# Side-chain replacements in a minibinder against a response regulator receiver domain

A methionine lay at the centre of the target site, on a strand whose backbone was available for pairing, with helices on either side. The target was a response regulator receiver domain-containing protein from Bacteroidota, and its partner was a 71-residue minibinder.

Target sequence: MNDNKKVKIFLVDDDVLFLKSLEIEFLENADFIVETYPTGELCIANLSHNPDVVILDYQLDGIVENAMNGLETLDKVKTYNPEIPVVMLSSQDKIEVAINCMHHKAFDYVA

Starting binder sequence: RRLIITVIDRDGNIYKNEFEFDDEIELVLFLKRDEDGNIYFKVITESGRVTILKVPAPKSKGLTIIIFIDN

Backbone model:
């Protein structure tokens, strides 16, 4: 079964309608299992479901006051398992986002 | 219209890939990673055109990938 294993995707975004549209697009491919989470906290609480990739909005701050942001979520995903690949979605300047991702614990290797 | 996909490995090495489109980019969807480390993305533009991108990346685990859409 090594070539036919489904890929489990976590979609993390505080825009619930966008989450739904993304889920529909991914599920057109039968090789995907999709789990959607509207907050970083919910994503972290469910990491035991063993995602193969986390797709994470950089700006997770629209649902509740003091909600875990995208960088904090990235940090906790990598603390849980540094081998989990994370795809960050960003509307901001890509160079600043890359620098900020490097400063978080997910890249805590000597650069 | 540009799509910039930045791959950051666990050592902090940065690999930037830039793709140009003549139409507004609506969605970028992860598809898979092959055994050579290449990462595949499906791009859907405003007109409904679908493009499959193959992004070279190191084989190492734990990549962080930043997708920036510059419409």
């Amino acid at each position: 079964m090594n070539d036919n294993k489904k890929v489990k995707i976590f979609l993390v975004d505080d825009d619930v309608l966008f989450l739904k549209s993304l889920e529909i697009e991914f599920l057109e491919n039968a090789d995907f299992i999709v789990e959607t989470y509207p907050t970083g906290e919910l994503c972290i609480a469910n990491l035991s479901h063993n995602p193969d990739v986390v797709i994470l909005d950089y700006q997770l701050d629209g649902i509740v006051e003091n909600a875990m942001n995208g960088l904090e979520t990235l940090d906790k995903v990598k603390t849980y398992n540094p081998e989990i690949p994370v795809v960050m979605l960003s509307s901001q300047d890509k160079i600043e986002v890359a620098i900020n991702c490097m400063h978080h614990k997910a890249f805590d290797y000597v650069a | 219209r540009r799509l910039i996909i930045t791959v950051i490995d666990r050592d902090g090495n940065i690999y930037k890939n830039e793709f140009e489109f003549d139409d507004e980019i609506e969605l970028v969807l992860f598809l898979k990673r092959d055994e050579d480390g290449n990462i595949y993305f499906k791009v859907i533009t405003e007109s409904g055109r679908v493009t499959i991108l193959k992004v070279p990346a190191p084989k190492s685990k734990g990549l962080t990938i930043i997708i920036f859409i510059d419409n």

All structures were predicted, and every change in binding was a model's estimate rather than a measurement. In the starting complex, binder Ile65 and Ile67, on strand 6, formed backbone hydrogen bonds with target Val86, Met88 and Ser90, while binder strand 3 met the target helix carrying Glu25 and Phe26. Each design was made from, and compared with, the best so far, called the incumbent.

## 1. p.Leu29Thr/p.Ile67Asn

Binder Leu29, on strand 3, had rested against target Glu25 and Phe26, and binder Ile67 against target Val87 and Leu89. The design ranked worse, and the starting sequence remained the incumbent. The model could not place the variant reliably, so its contacts were unknown. Making two hydrophobic contact residues polar probably removed useful packing, although their effects were not separated.

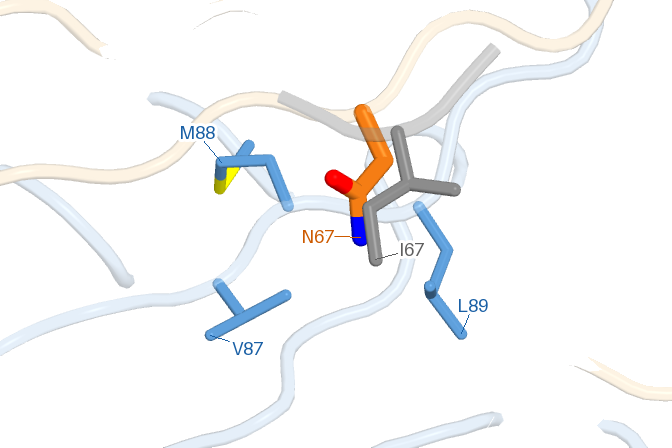
The p.Ile67Asn replacement, laid onto the earlier pose near target Val87, Met88 and Leu89, with the old side chain gray, the new one orange and target residues blue. Dashes in these pictures mark polar contacts in a single prediction; the text counts only contacts that most of the models share.

## 2. p.Leu3Ile/p.Ile8Phe

On binder strand 1, Leu3 had made no lasting target contact, whereas Ile8 had touched target Ala98. The pair gave a large predicted gain and was carried forward.

Ile3 stayed off the interface, and Phe8 met target Ile99 and Met102. Binder Ile66 gained packing with target Met88 and Ile95, and binder Ile69 added a backbone hydrogen bond to target Ser90, although some contacts disappeared, including the salt bridge from binder Lys61 to target Glu83. Better seating of strand 6 may have explained the gain, but neither replacement could be credited alone.

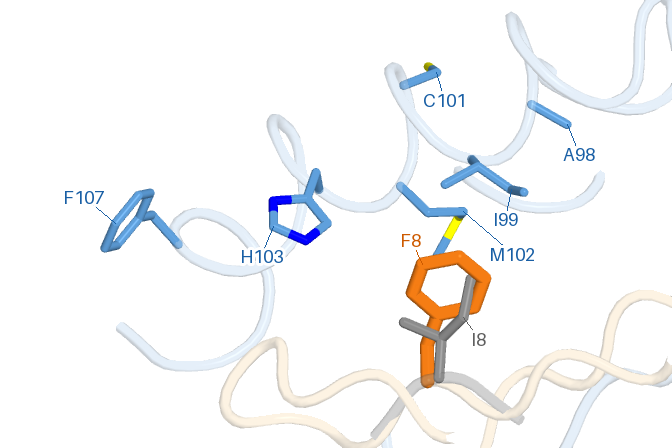
The p.Ile8Phe replacement near target Ala98, Ile99, Met102 and His103.

## 3. p.Leu63Ile/p.Ile69His

The backbone of binder loop residue Leu63 had hydrogen-bonded to target Lys78 and Val86, and that of Ile69, on strand 6, to target Ser90. This design ranked lower and was set aside. Both new residues kept those bonds, while binder Ile66 lost target Met88 and gained Ala98. The cost may therefore have come from altered packing along the paired strand.

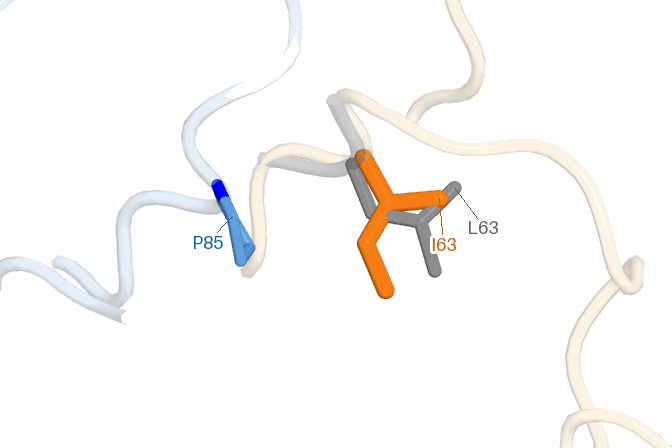
The p.Leu63Ile replacement beside target Pro85.

## 4. p.Phe8Gln/p.Phe30Met

Binder Phe8 had lain against target Ile99 and Met102, and Phe30, on strand 3, against target Phe26, Phe32 and Val53. Replacing both was predicted to weaken binding greatly, and the incumbent stood.

Gln8 held no stable contact, and the binder shifted, bringing Met30 to target Ile99 and Phe107, with a backbone bond to Asn100. Binder Leu27 and Leu29 lost their contacts with target Phe18, Glu25 and Phe26. Removing two aromatic rings together probably loosened the packing that set the binder's orientation.

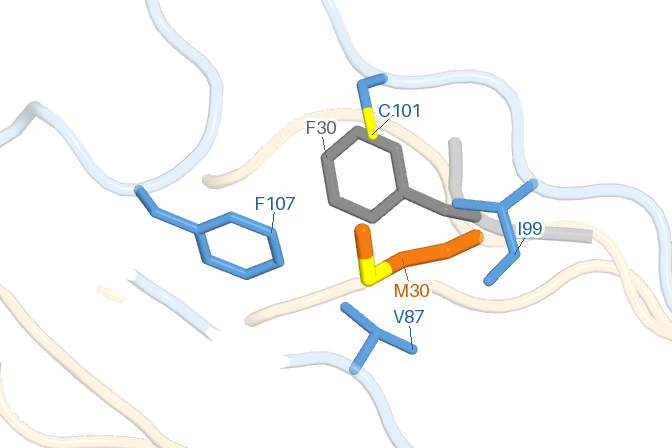
The p.Phe30Met replacement near target Val87, Ile99, Cys101 and Phe107, with the old binder laid onto the new pose.

## 5. p.Glu24Lys/p.Leu27Lys

Binder Glu24 had occupied a loop without a regular target partner, and Leu27, on strand 3, had touched target Phe18. The design ranked better and became the incumbent. Lys24 also lacked a partner, but Lys27 lay along target Leu22 and Glu25. Lysine plausibly suited this mixed surface, offering a hydrocarbon stem to the leucine and a positive tip to the glutamate. A contribution from the charge reversal at position 24 could not be excluded.

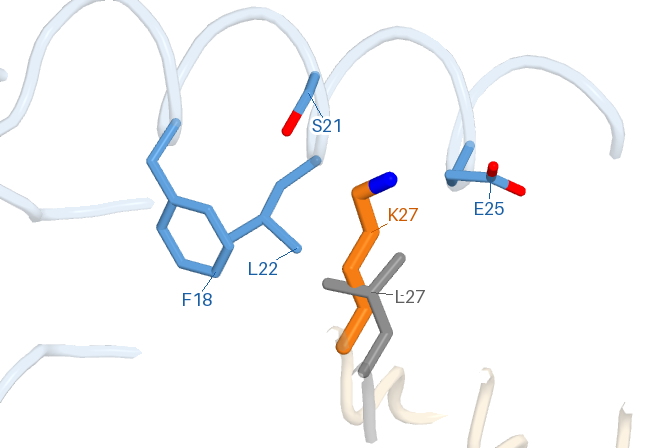
The p.Leu27Lys replacement with target Phe18, Ser21, Leu22 and Glu25.

## 6. p.Arg10Leu/p.Thr64Tyr

Binder loop residue Arg10 had contacted target Pro82, and Thr64, on strand 6, target Leu74. A large predicted loss followed, and neither replacement was kept. Leu10 only grazed Pro82, Tyr64 reached target Lys78 as well as Leu74, and binder Phe30 lost target Phe32. The tyrosine may have been too bulky beside the paired strand, although it was not tested alone.

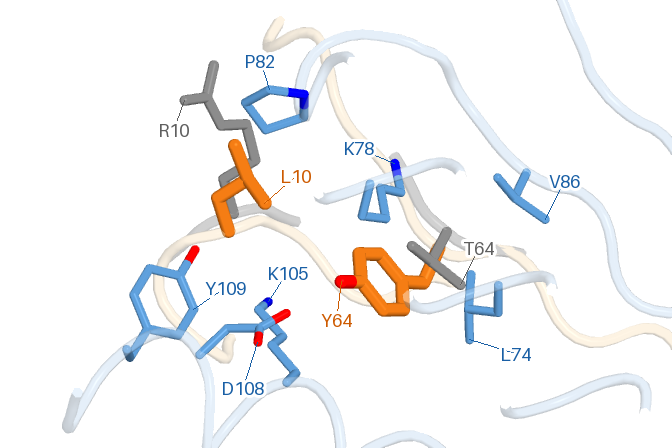
The p.Arg10Leu/p.Thr64Tyr replacements near target Leu74, Lys78, Pro82 and Tyr109.

## 7. p.Leu63Arg

Binder Leu63 had engaged target Lys78 and Val86 through its backbone. With arginine there, the design was far less likely to bind, by the model, and was discarded. Arg63 scarcely reached either partner, the binder moved, and contacts with target Pro82, Leu22 and Phe32 were lost. A long, positive side chain near target Lys78 may have displaced the loop, suggesting that side-chain identity mattered even where the backbone made the bonds.

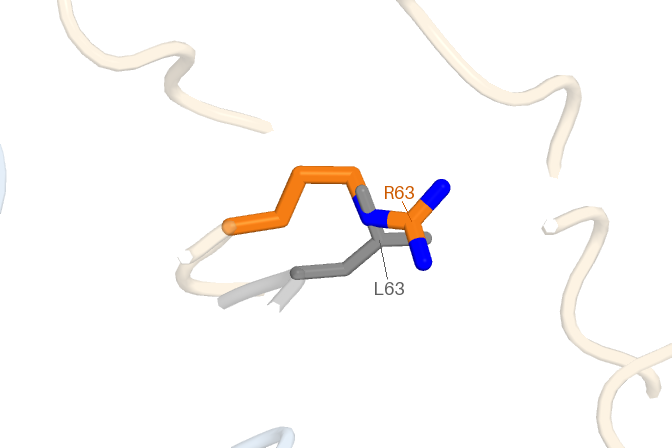
The p.Leu63Arg replacement, with no target residue near enough to be drawn.

## 8. p.Phe8Ile

Binder Phe8, which had contacted target Ile99 and Met102, reverted to the starting isoleucine. The reversion ranked higher and was carried forward. Ile8 touched only Met102, so the contacts did not explain the gain; the preference of β-branched residues for strands may have contributed. The result also suggested that the gain in design 2 had owed more to p.Leu3Ile, away from the interface, than to the aromatic ring.

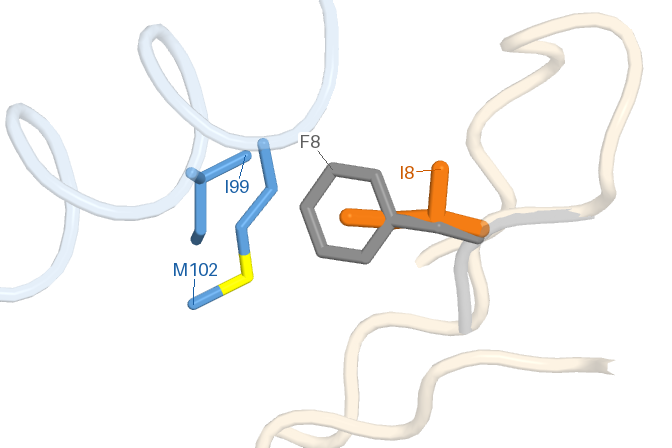
The p.Phe8Ile replacement beside target Ile99 and Met102.

## 9. p.Val28Phe/p.Leu63Ile

Binder Val28, on strand 3, had sat against target Leu89, while Leu63 had bonded to target Lys78 and Val86. The design ranked far worse, leaving the incumbent in place. Phe28 found no lasting partner, Ile63 kept only the Val86 bond, and binder Lys27 lost both target Leu22 and its salt bridge to Glu25. The ring may not have fitted the valine's space, but Ile63 had now appeared in two lower-ranked designs and could have shared the blame.

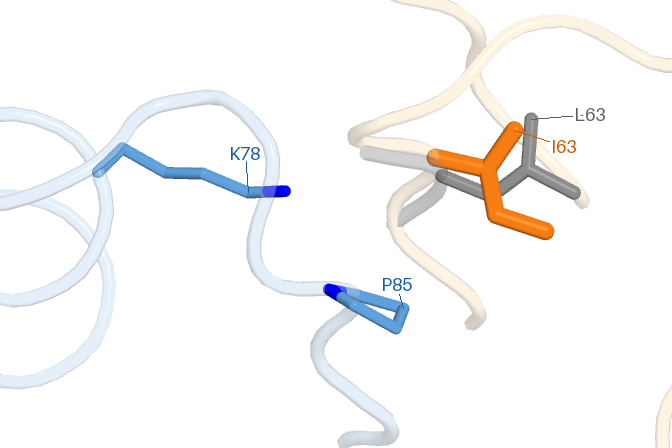
The p.Leu63Ile replacement near target Lys78 and Pro85.

## 10. p.Glu26Ile/p.Leu29Phe

On binder strand 3, Glu26 had brushed target Phe18, and Leu29 had contacted target Glu25 and Phe26. The replacements were predicted to weaken binding and were dropped. Ile26 made no consistent contact. Phe29 kept the leucine's partners and added target Leu22, which binder Lys27 lost, so the ring may simply have taken its neighbour's place.

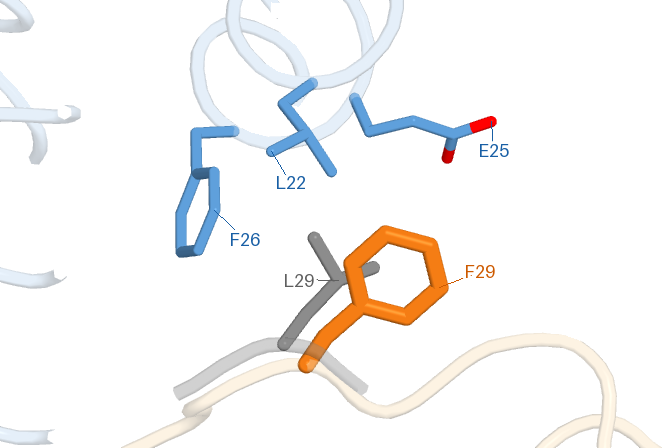
The p.Leu29Phe replacement with target Leu22, Glu25 and Phe26.

## 11. p.Arg10Ser

Binder Arg10 had leaned on target Pro82. Serine left the ranking essentially unchanged, and the incumbent was retained. Ser10 had no persistent target contact, so the proline contact appeared dispensable. This made Tyr64 the likelier cause of the loss in design 6, though leucine and serine need not have behaved alike.

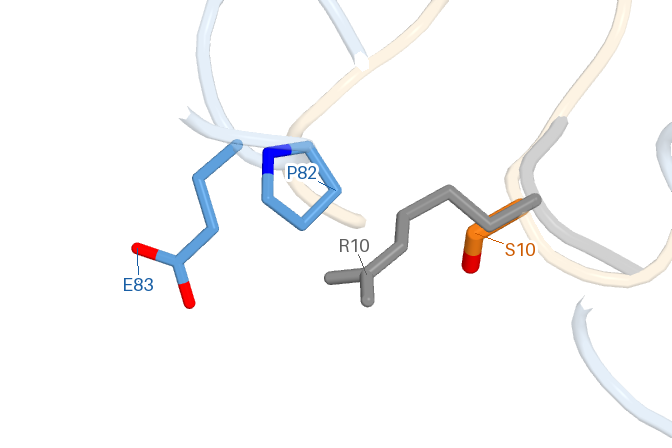
The p.Arg10Ser replacement near target Pro82 and Glu83.

## 12. p.Leu31Arg/p.Phe68Trp

Binder Leu31, on strand 3, had skimmed target Phe32, and Phe68, on strand 6, had covered target Ser91, Gln92, Asp93 and Ile95. The design ranked about level with the incumbent and was not adopted. Arg31 only lightly touched target Asn29 and Phe32. Trp68 covered much the same patch as phenylalanine and hydrogen-bonded to the Gln92 backbone. This target loop apparently accepted either ring, with no evident benefit from the added bond.

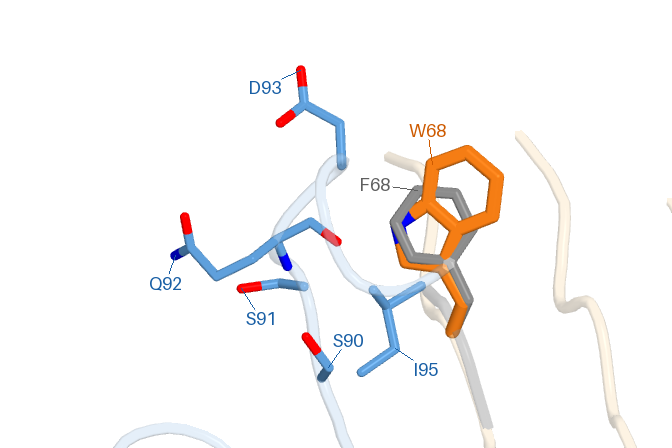
The p.Phe68Trp replacement beside target Ser91, Gln92, Asp93 and Ile95.

## 13. p.Glu26Val/p.Lys27Gly

Binder Glu26 had been marginal to the interface, whereas Lys27 had contacted target Phe18, Leu22 and Glu25, forming a salt bridge with the last. The predicted loss was large, and the design was rejected. No dependable binding orientation emerged. Glycine would have removed both packing and charge pairing and may have loosened strand 3, although the effect of Val26 was not isolated.

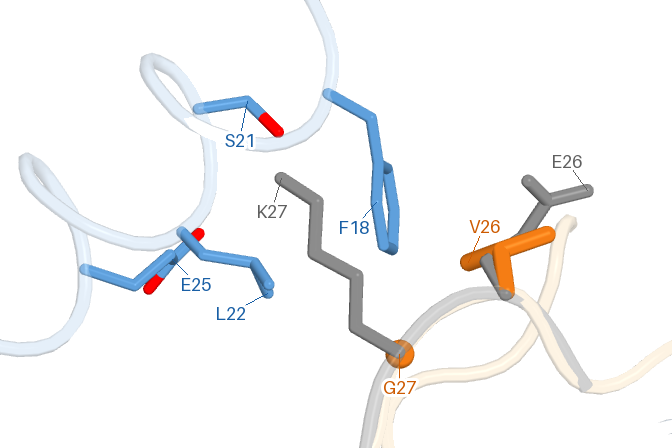
The p.Glu26Val/p.Lys27Gly replacements, laid onto the earlier pose near target Phe18, Ser21, Leu22 and Glu25.

## 14. p.Ile66Ser/p.Ile67Phe

On binder strand 6, Ile66 had contacted target Met88, Ile95, Ile99 and Met102, while Ile67 had touched target Val87 and Leu89 and paired with Met88 and Ser90. The design ranked far lower and was not kept.

The binder adopted a different orientation. Ser66 touched Met88 and hydrogen-bonded to target Tyr58, while Phe67 met Val87 and Ile99 and lost the Ser90 bond. A small polar residue on one face of the strand and a bulky ring on the other probably spoiled its fit to the hydrophobic surfaces flanking it.

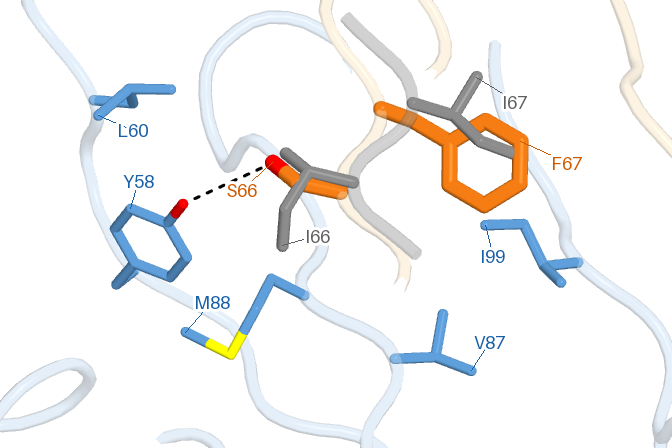
The p.Ile66Ser/p.Ile67Phe replacements near target Tyr58, Val87, Met88 and Ile99, with the old binder laid onto the new pose.

## 15. p.Phe41Asp

Binder Phe41, on strand 4, had made only glancing contact with target Val87. Aspartate was predicted to weaken binding sharply, so phenylalanine stayed. Asp41 had no stable target partner, and binder Phe30 lost target Val53. The phenylalanine probably supported the binder's own hydrophobic packing behind the interface, where a charge would have been costly.

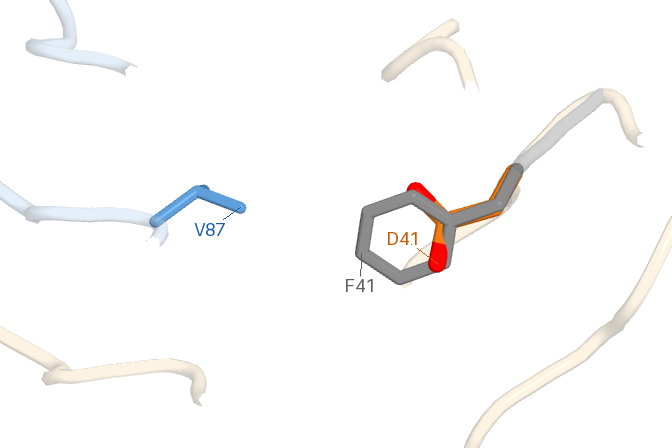
The p.Phe41Asp replacement near target Val87.

## 16. p.Lys61His/p.Gly62Trp

In the loop before strand 6, binder Lys61 had touched target Glu83, and the Gly62 backbone had bonded to target Lys78 and Glu83. By the model, this design was much less likely to bind, and it was set aside. His61 made only faint contacts, while Trp62 lacked both bonds and lay against target Pro82 and Tyr109. Glycine may have allowed a loop conformation that tryptophan could not adopt.

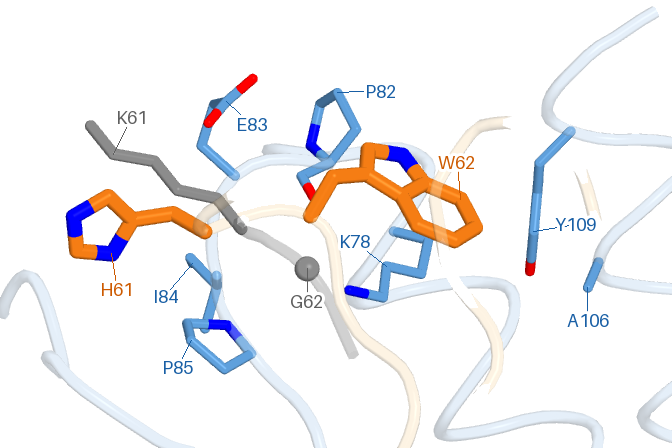
The p.Lys61His/p.Gly62Trp replacements near target Lys78, Pro82, Glu83 and Tyr109.

## 17. p.Lys61Val/p.Leu63Glu

Binder Lys61 had contacted target Glu83, and the Leu63 backbone had bonded to target Lys78 and Val86. Predicted binding was about the same, and the incumbent remained. Val61 and Glu63 preserved those interactions, and binder Ile8 added target Ile99. The contrast with Arg63 suggested that this loop tolerated a negative charge at position 63 better than a positive one.

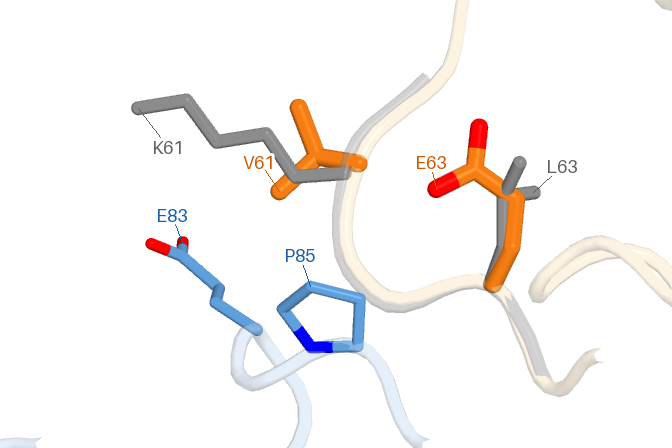
The p.Lys61Val/p.Leu63Glu replacements beside target Glu83 and Pro85.

## The best design and the target's preferences

Design 8 was the best overall. It carried p.Leu3Ile/p.Glu24Lys/p.Leu27Lys, ranked far better than the start and had a confidently predicted interface.

Final binder sequence: RRIIITVIDRDGNIYKNEFEFDDKIEKVLFLKRDEDGNIYFKVITESGRVTILKVPAPKSKGLTIIIFIDN

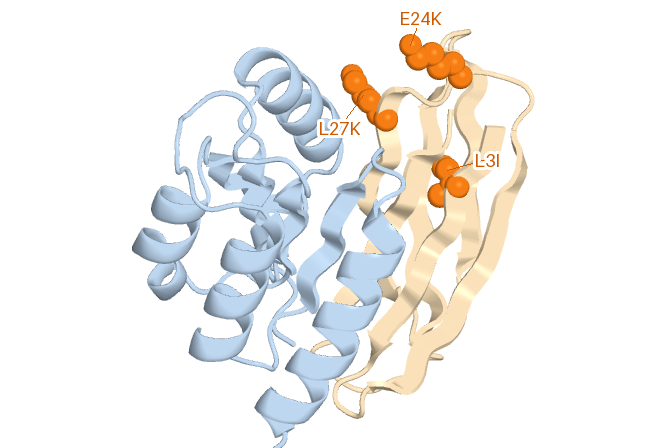
The whole final complex, with the target pale blue, the binder pale orange and side chains differing from the start as orange spheres.

The predictions favored a binder whose backbone, from Gly62 to Ile69, hydrogen-bonded to target Lys78, Glu83, Val86, Met88 and Ser90. Isoleucines at binder positions 65 to 67 supplied hydrophobic packing, and either phenylalanine or tryptophan served at 68. On binder strand 3, the favored arrangement placed Lys27 by target Glu25, followed by hydrophobic Val28, Leu29 and Phe30. Isoleucine was preferred to phenylalanine at binder position 8, while Phe41 and possibly Ile3 seemed to help indirectly. Binder positions 10, 31 and 61 tolerated some change.

The predictions argued against arginine at binder position 63 and aspartate at 41. Less certainly, because the replacements came in pairs, they also disfavored glycine at 27, isoleucine at 63, small polar residues at 29, 66 and 67, and aromatic rings at 28, 29, 62, 64 and 67.